Side-chain edits to a nanobody against a DUF1330 protein

The target was a DUF1330 domain-containing protein from Sphingomonadaceae, possibly a single domain of it. Its site was a helical surface mixing charged and nonpolar residues.

Target sequence: MAAYLVGAIDVHDAAGYARYRAAAMPLIAALGDVELVSGDDNPLLFEGEAPANHLFILKFPSLDRARAFMESEDYGRCIPIRHASAHTRYIMAMRGPDEP

Starting nanobody: QVQLVESGGGLVQAGGSLRLSCAASGSISRIIYMGWYRQAPGKQRELVAAILPSGDTFYADSVKGRFTISRDNAKNTVYLQMNSLKPGDTAVYYCNLFLRRGDRNVHYWGQGTQVTVSS

The predicted pose of the binder on its target:
């Protein structure tokens, strides 16, 4: 069952956040089976309060794989780069719908 | 277990300087990074500075050019030199040690030290 890692992040240092992406995206690419579903710096709001100025969605083959990545030592080294350049509202994983 | 001992906080006039120290002791292995976070009343805890085992450093925009993080690897001690202090730097400063433990990464926090910058 696929899992979706959903992030809502208020970026306040665009250059610093670009360095974060440069560190984190190769780690994601090396997994081979994780998809960047979307990343948006200006999401369209239809109702309610915008959660952040940047949203992203990554598709993992399972919740355990999303957890393993987020709790990996290599990703841990990226965390201070993200924290220095942005305020993280949340990064959470949710299960996709049941497979047909 | 891990213990973090912080020192160096206090009251200082705007434009002044302070140097924070944090000594880590106990089962210290597999350091991912060490750093300083701060929390002002009514605000969320935010990163101030971090230093990796490689020596790479990262700073919040609000402190770049004024604060310097450094460490003594032999003593597992991290320092924060804070220059040109502003009233907006008033907060409780927390030492943070981020370690690999088994298959998880774990934050350890100090008790916090108050920094108050008067105008």
């Amino acid at each position: 069952m696929a899992a979706y890692l959903v992030g809502a992040i208020d970026v306040h240092d665009a250059a610093g956040y670009a360095r974060y992406r440069a560190a984190a995206m190769p780690l994601i690419a090396a997994l081979g089976d994780v998809e960047l579903v979307s990343g948006d710096d200006n999401p369209l709001l239809f109702e309610g309060e915008a959660p952040a100025n940047h949203l992203f969605i990554l598709k993992f083959p399972s919740l355990d794989r999303a957890r393993a990545f987020m709790e990996s030592e290599d990703y841990g080294r990226c965390i201070p780069i993200r924290h220095a350049s942005a305020h993280t509202r949340y990064i959470m994983a949710m299960r996709g719908p049941d497979e047909p | 277990q891990v213990q973090l001992v912080e020192s160096g906080g206090g009251l200082v006039q705007a434009g002044g300087s302070l140097r924070l120290s944090c000594a880590a002791s106990g089962s210290i292995s597999r350091i991912i990074y060490m750093g300083w976070y701060r929390q002002a009343p009514g605000k969320q805890r935010e990163l101030v500075a971090a230093i990796l085992p490689s020596g790479d450093t990262f700073y919040a925009d609000s402190v770049k050019g004024r604060f310097t993080i450094s460490r003594d690897n032999a003593k597992n001690t991290v320092y924060l030199q804070m220059n040109s202090l502003k009233p907006g730097d008033t907060a409780v400063y927390y030492c943070n040690l981020f370690l690999r433990r088994g298959d998880r990464n774990v934050h350890y926090w100090g008790q916090g030290t108050q920094v108050t910058v008067s105008s």

Every structure and binding outcome here is a prediction drawn from modelled complexes, and none was measured. Numbering runs sequentially along each chain, without an antibody scheme.

The site centred on target residues 67 to 84, with Ile79, Pro80 and Ile81 forming a nonpolar patch. Each step edited the best nanobody so far, called the reference, beginning with the starting design.

Step 1 changed arginine 101 to alanine, in CDR3, and the predicted interaction kept about the strength of the reference. Neither side chain made steady contact with the target, which probably explains the indifference. The reference stayed.

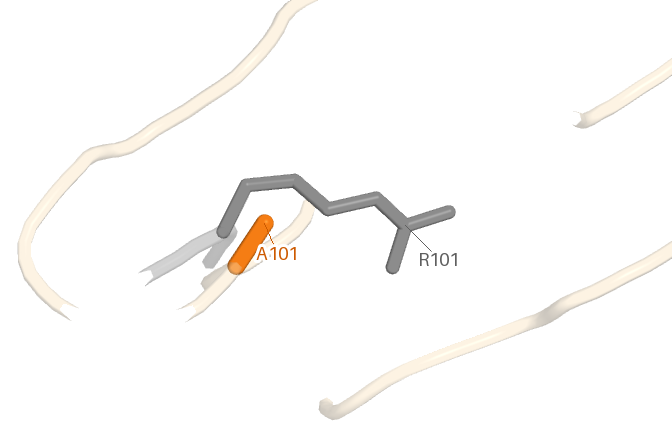
Arginine 101 to alanine, with no target residue near enough to draw; close-ups show old side chains in gray, new ones in orange and target residues in blue. Here and below, any dashes link polar atoms that lie close in one sampled model; only those that persist from model to model count as bonds in the text.

Step 2 changed phenylalanine 58 to glycine in CDR2 and phenylalanine 98 to tyrosine in CDR3, and was predicted to leave a far poorer binder. Phe58 had rested on target Pro80 and Ile81, and Phe98 on Gly76 and Ile79. The variant could not be placed reliably. Removing one ring or adding a hydroxyl to the other could each have spoiled this nonpolar packing.

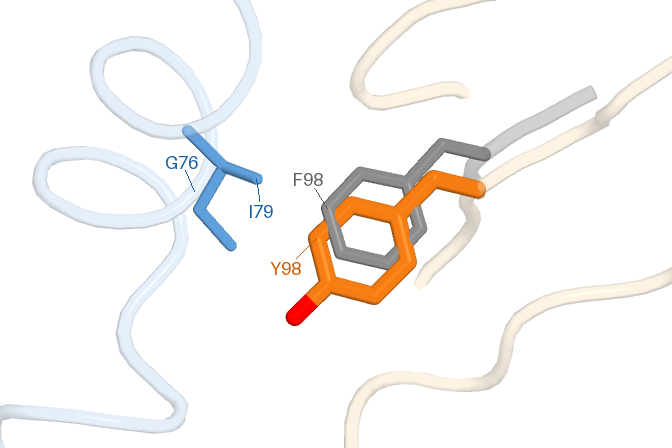
Phenylalanine 98 to tyrosine, beside target Gly76 and Ile79.

Step 3 changed aspartate 103 to glutamate and asparagine 105 to tyrosine, both in CDR3, and binding came out probably tighter than the reference. Asp103 had only grazed target Glu71, whereas the longer Glu103 formed a salt bridge with Arg67. Tyr105 traded the asparagine's hydrogen bonds to the target backbone at Glu71 and Ser72 for one at Met70, and packed against Ile79. The pose shifted, giving binder Tyr33 a hydrogen bond to target His83 and costing binder Arg30 its salt bridge with Glu73. Credit could not be divided, and both edits entered the reference.

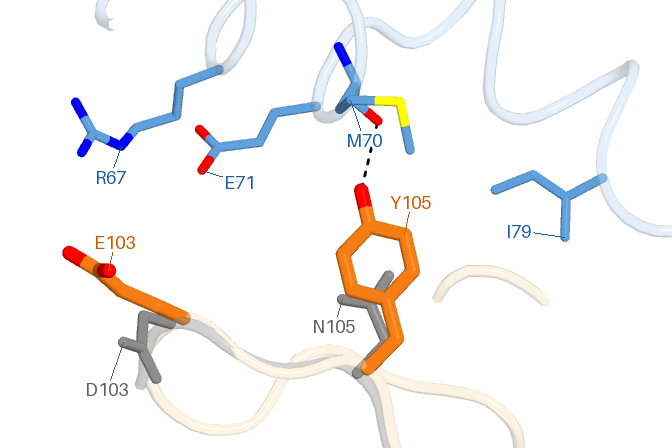
Aspartate 103 to glutamate and asparagine 105 to tyrosine, with the old binder laid onto the new pose near target Arg67, Met70, Glu71 and Ile79.

Step 4, aspartate 56 to serine with threonine 57 to proline in CDR2, bears a look because it improved predicted binding. Asp56 had formed a salt bridge with target Arg77, while Ser56 simply lay against it. Position 57 made no steady contact either way. Nearby, binder Leu52 gained packing on target Gly76, and Ser54 a hydrogen bond to Glu73. The smaller side chain or the stiffer proline may have seated the loop well enough to outweigh the lost charge pair. Both edits were carried forward.

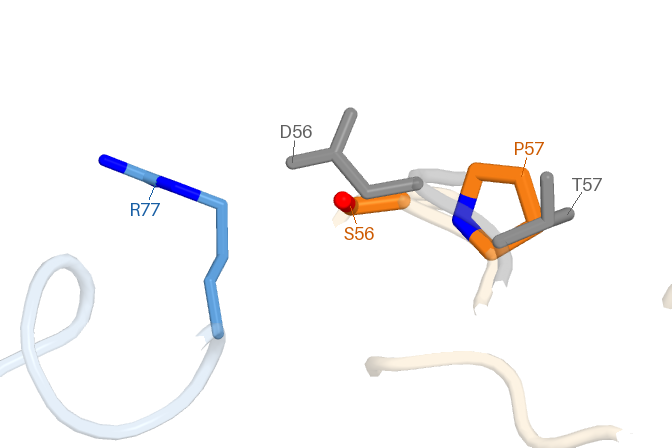
Aspartate 56 to serine and threonine 57 to proline, near target Arg77.

With serine 56 to asparagine and glutamate 103 to aspartate in place at step 5, the target was predicted to be engaged worse than by the reference. Asn56 hardly reached target Arg77, Asp103 fell short of a salt bridge with Arg67, and binder Ser54 lost its bond to Glu73. Either edit could have been responsible, and neither was kept.

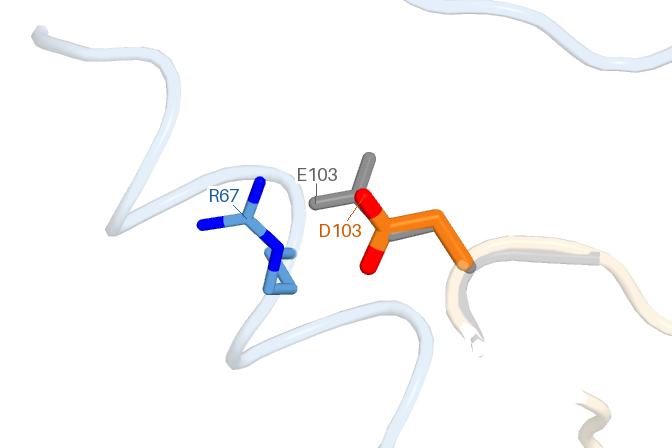
Glutamate 103 to aspartate, beside target Arg67.

Following phenylalanine 58 to isoleucine in step 6, the target was expected to be bound far worse. The ring had by now spanned target Pro80, Ile81 and Ala84, and isoleucine reached only the first two. Binder Ala50, Leu52 and Ser54 also lost contacts, although some packing appeared elsewhere. A branched side chain apparently could not replace the broad, flat ring.

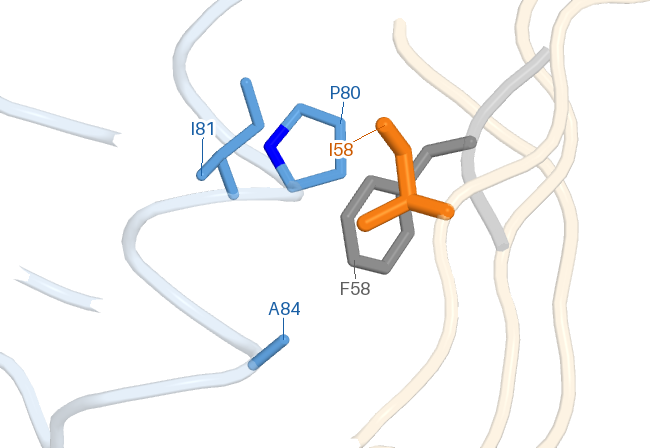
Phenylalanine 58 to isoleucine, against target Pro80, Ile81 and Ala84.

Step 7 changed serine 56 to isoleucine, and the modelled interaction lost strength against the reference. Isoleucine still lay against target Arg77, but binder Leu47 lost target His83, Leu52 lost Gly76, and Ser54 lost Glu73. These were the contacts gained in step 4, suggesting that bulk here unseated the loop.

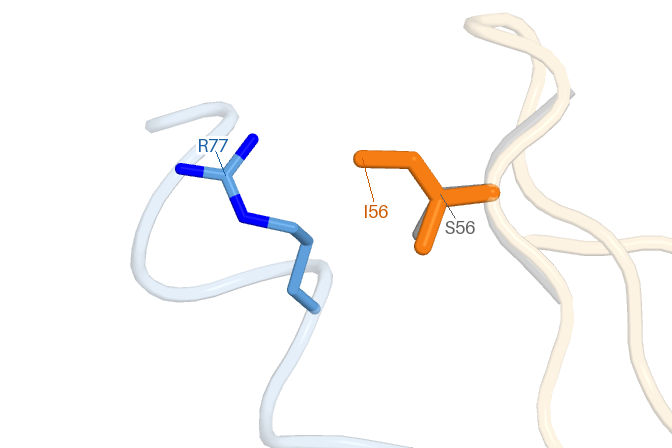
Serine 56 to isoleucine, beside target Arg77.

Step 8 changed leucine 52 to glutamine, in CDR2, and was predicted to leave a poorer binder. Leucine had covered target Gly76 and Arg77, whereas glutamine kept only Arg77. Glycine leaves a helix surface exposed, and a nonpolar side chain probably covered it better than an amide.

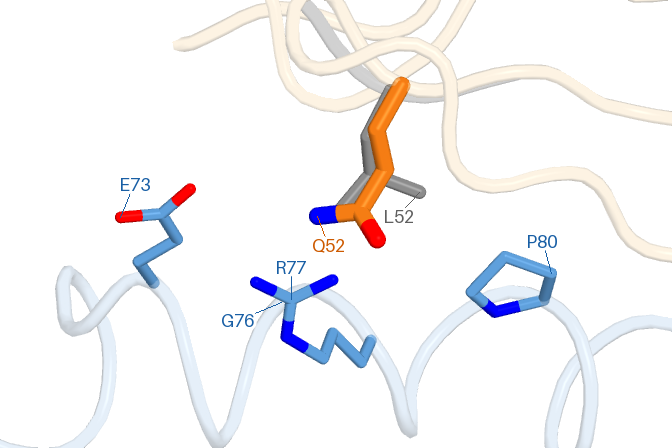
Leucine 52 to glutamine, among target Glu73, Gly76, Arg77 and Pro80.

Step 9 changed leucine 52 to alanine and phenylalanine 98 to leucine, and binding came out probably far looser than the reference. Leu52 had lain on target Gly76 and Arg77, and Phe98 on Ile79 and His83. With both side chains smaller, no dependable pose emerged. Lost nonpolar surface was a plausible cause, though the edits could not be separated.

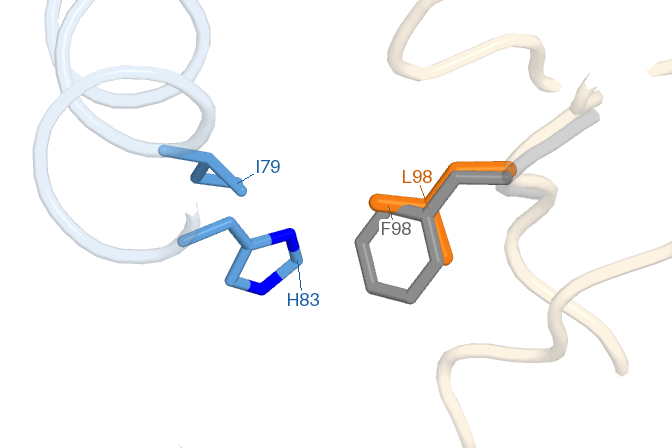
Phenylalanine 98 to leucine, near target Ile79 and His83.

Step 10, isoleucine 32 to phenylalanine in CDR1, bears a look because it improved predicted binding. Isoleucine had only brushed target Ile79, while the ring packed against both Ile79 and Glu71, apparently filling unused space. Binder Arg30 also settled against Glu71, and Tyr105 packed on target Met70 while moving its hydrogen bond from that residue's backbone to Glu71. This variant became the reference.

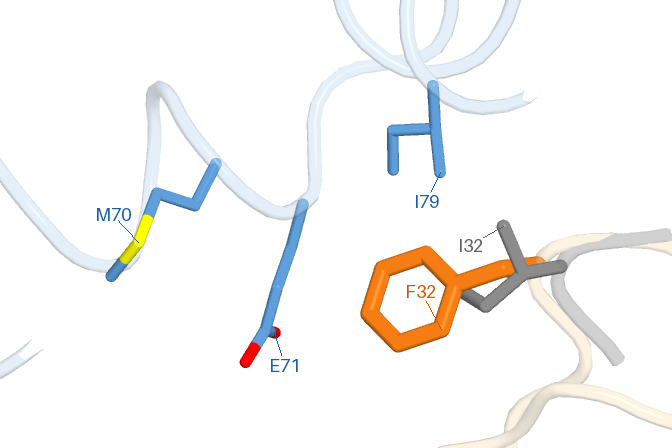
Isoleucine 32 to phenylalanine, near target Met70, Glu71 and Ile79.

With phenylalanine 32 to serine and tyrosine 33 to tryptophan in place at step 11, predicted engagement was far worse than for the reference. Phe32 had covered target Glu71 and Ile79, and Tyr33 had packed on Ile79, Pro80 and His83 while hydrogen bonding to the histidine. The variant found no reliable pose, perhaps because one edit left a gap, the other crowded the helix, or both.

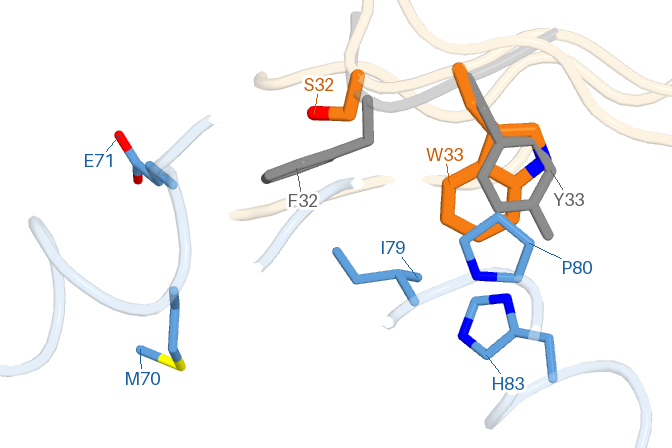
Phenylalanine 32 to serine and tyrosine 33 to tryptophan, laid onto the earlier pose near target Met70, Glu71, Ile79, Pro80 and His83.

Following tyrosine 33 to tryptophan and serine 54 to glycine in step 12, the target was expected to be bound far worse. The edits removed the hydroxyls available to bond with target His83 and Glu73, and the complex could not be modelled with confidence. Tryptophan had now appeared in two heavy losses, which made it suspect, but neither tested it alone.

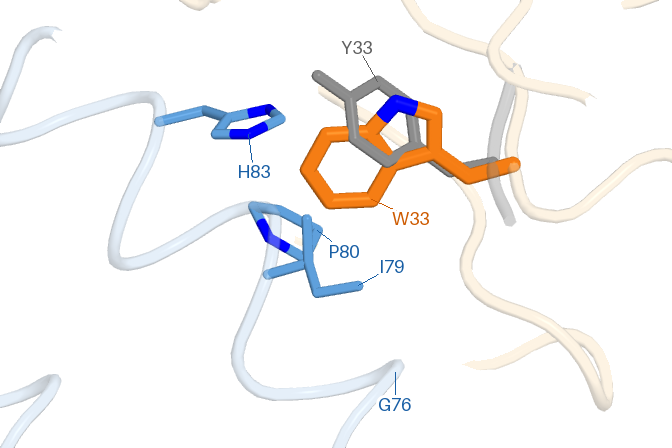
Tyrosine 33 to tryptophan, laid onto the earlier pose near target Gly76, Ile79, Pro80 and His83.

Step 13 changed tyrosine 105 to aspartate, and the modelled interaction lost much strength against the reference. Tyrosine had packed on target Met70 and Glu71 and hydrogen bonded to the latter, while aspartate held no lasting contact. Binder Arg30 and Phe32 lost their packing on Glu71 too. A short acid was probably unable to cover the methionine and unwelcome beside the glutamate.

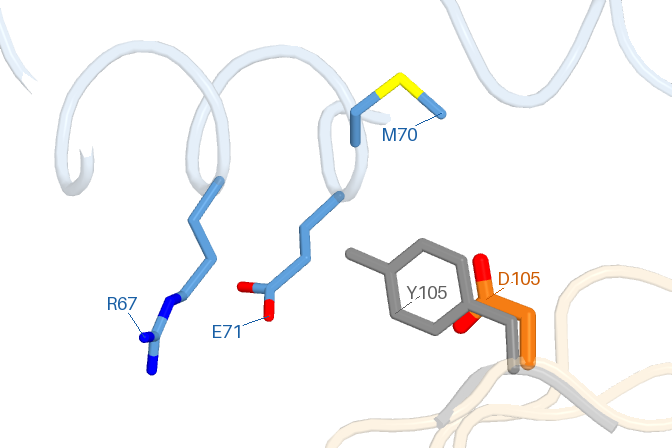
Tyrosine 105 to aspartate, near target Arg67, Met70 and Glu71.

Step 14 changed arginine 30 to lysine in CDR1 and phenylalanine 58 to leucine, and was predicted to leave a far poorer binder. Arg30 had held target Glu71 through packing, a salt bridge and a backbone hydrogen bond, but lysine made no steady contact despite sharing its charge. Leu58 kept target Pro80 and Ile81 and missed Ala84, as isoleucine had, and binder Ser54 and Ser56 lost their contacts. The cost could not be assigned to either edit.

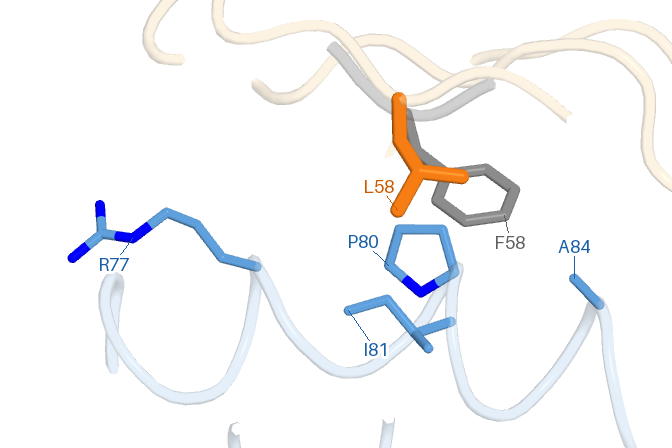
Phenylalanine 58 to leucine, near target Arg77, Pro80, Ile81 and Ala84.

Step 15 changed phenylalanine 32 to isoleucine and glutamate 103 to aspartate, and binding came out probably far looser than the reference. Both restored starting residues, which scarcely reached target Ile79 and Arg67 respectively. The Arg67 salt bridge disappeared, as did binder Arg30's salt bridge and Tyr105's hydrogen bond with target Glu71. Reach seemed to matter, though the two reversals were confounded.

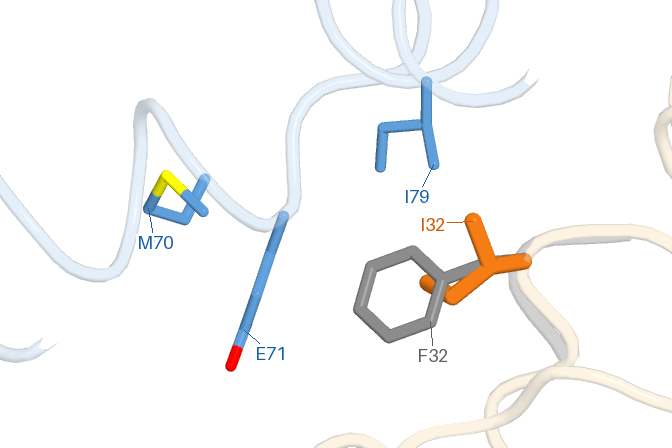
Phenylalanine 32 to isoleucine, near target Met70, Glu71 and Ile79.

Step 16, tyrosine 33 to phenylalanine, bears a look because it greatly impaired predicted binding. Only a hydroxyl was removed, yet no trustworthy pose remained. The ring could in principle still have covered target Ile79 and Pro80, so the hydrogen bond to His83 was probably an important anchor.

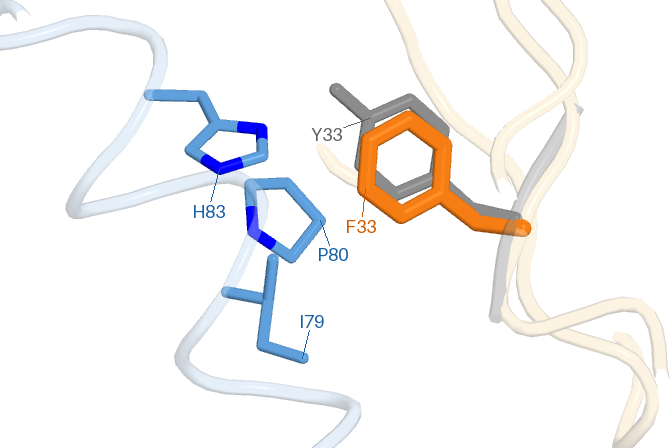
Tyrosine 33 to phenylalanine, laid onto the earlier pose near target Ile79, Pro80 and His83.

The best design overall was the reference from step 10, carrying Phe32, Ser56, Pro57, Glu103 and Tyr105. It was predicted to bind far better than the starting nanobody, with a confidently modelled interface.

Final nanobody: QVQLVESGGGLVQAGGSLRLSCAASGSISRIFYMGWYRQAPGKQRELVAAILPSGSPFYADSVKGRFTISRDNAKNTVYLQMNSLKPGDTAVYYCNLFLRRGERYVHYWGQGTQVTVSS

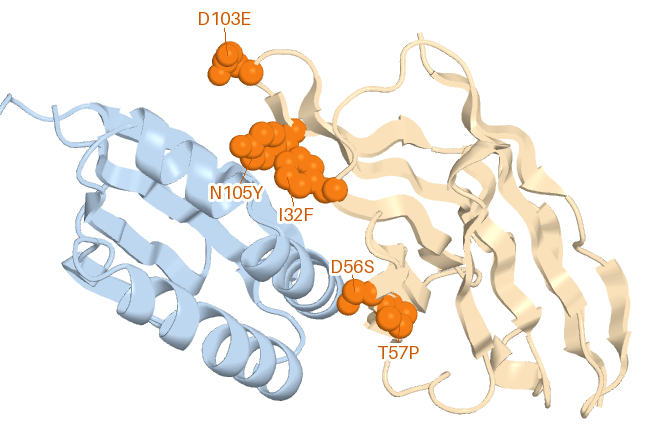
The final complex, with the target in pale blue, the binder in pale orange and side chains that differ from the start as orange spheres.

The predictions favored aromatic cover of the target's nonpolar patch, with binder Phe32 on Ile79, Phe58 across Pro80, Ile81 and Ala84, and Tyr33 keeping its hydroxyl for His83. Around it they favored a nonpolar Leu52 over target Gly76, a small Ser56 beside Arg77, and Tyr105 against Met70 and Glu71. Support for binder Phe98 on Ile79 and His83, Arg30 on Glu71, Ser54 on Glu73, Glu103 on Arg67, and Pro57 came only from paired edits. The predictions argued against losing the ring at binder position 32 or 58 or the hydroxyl at 33, and against an amide at 52, bulk at 56 or a short acid at 105.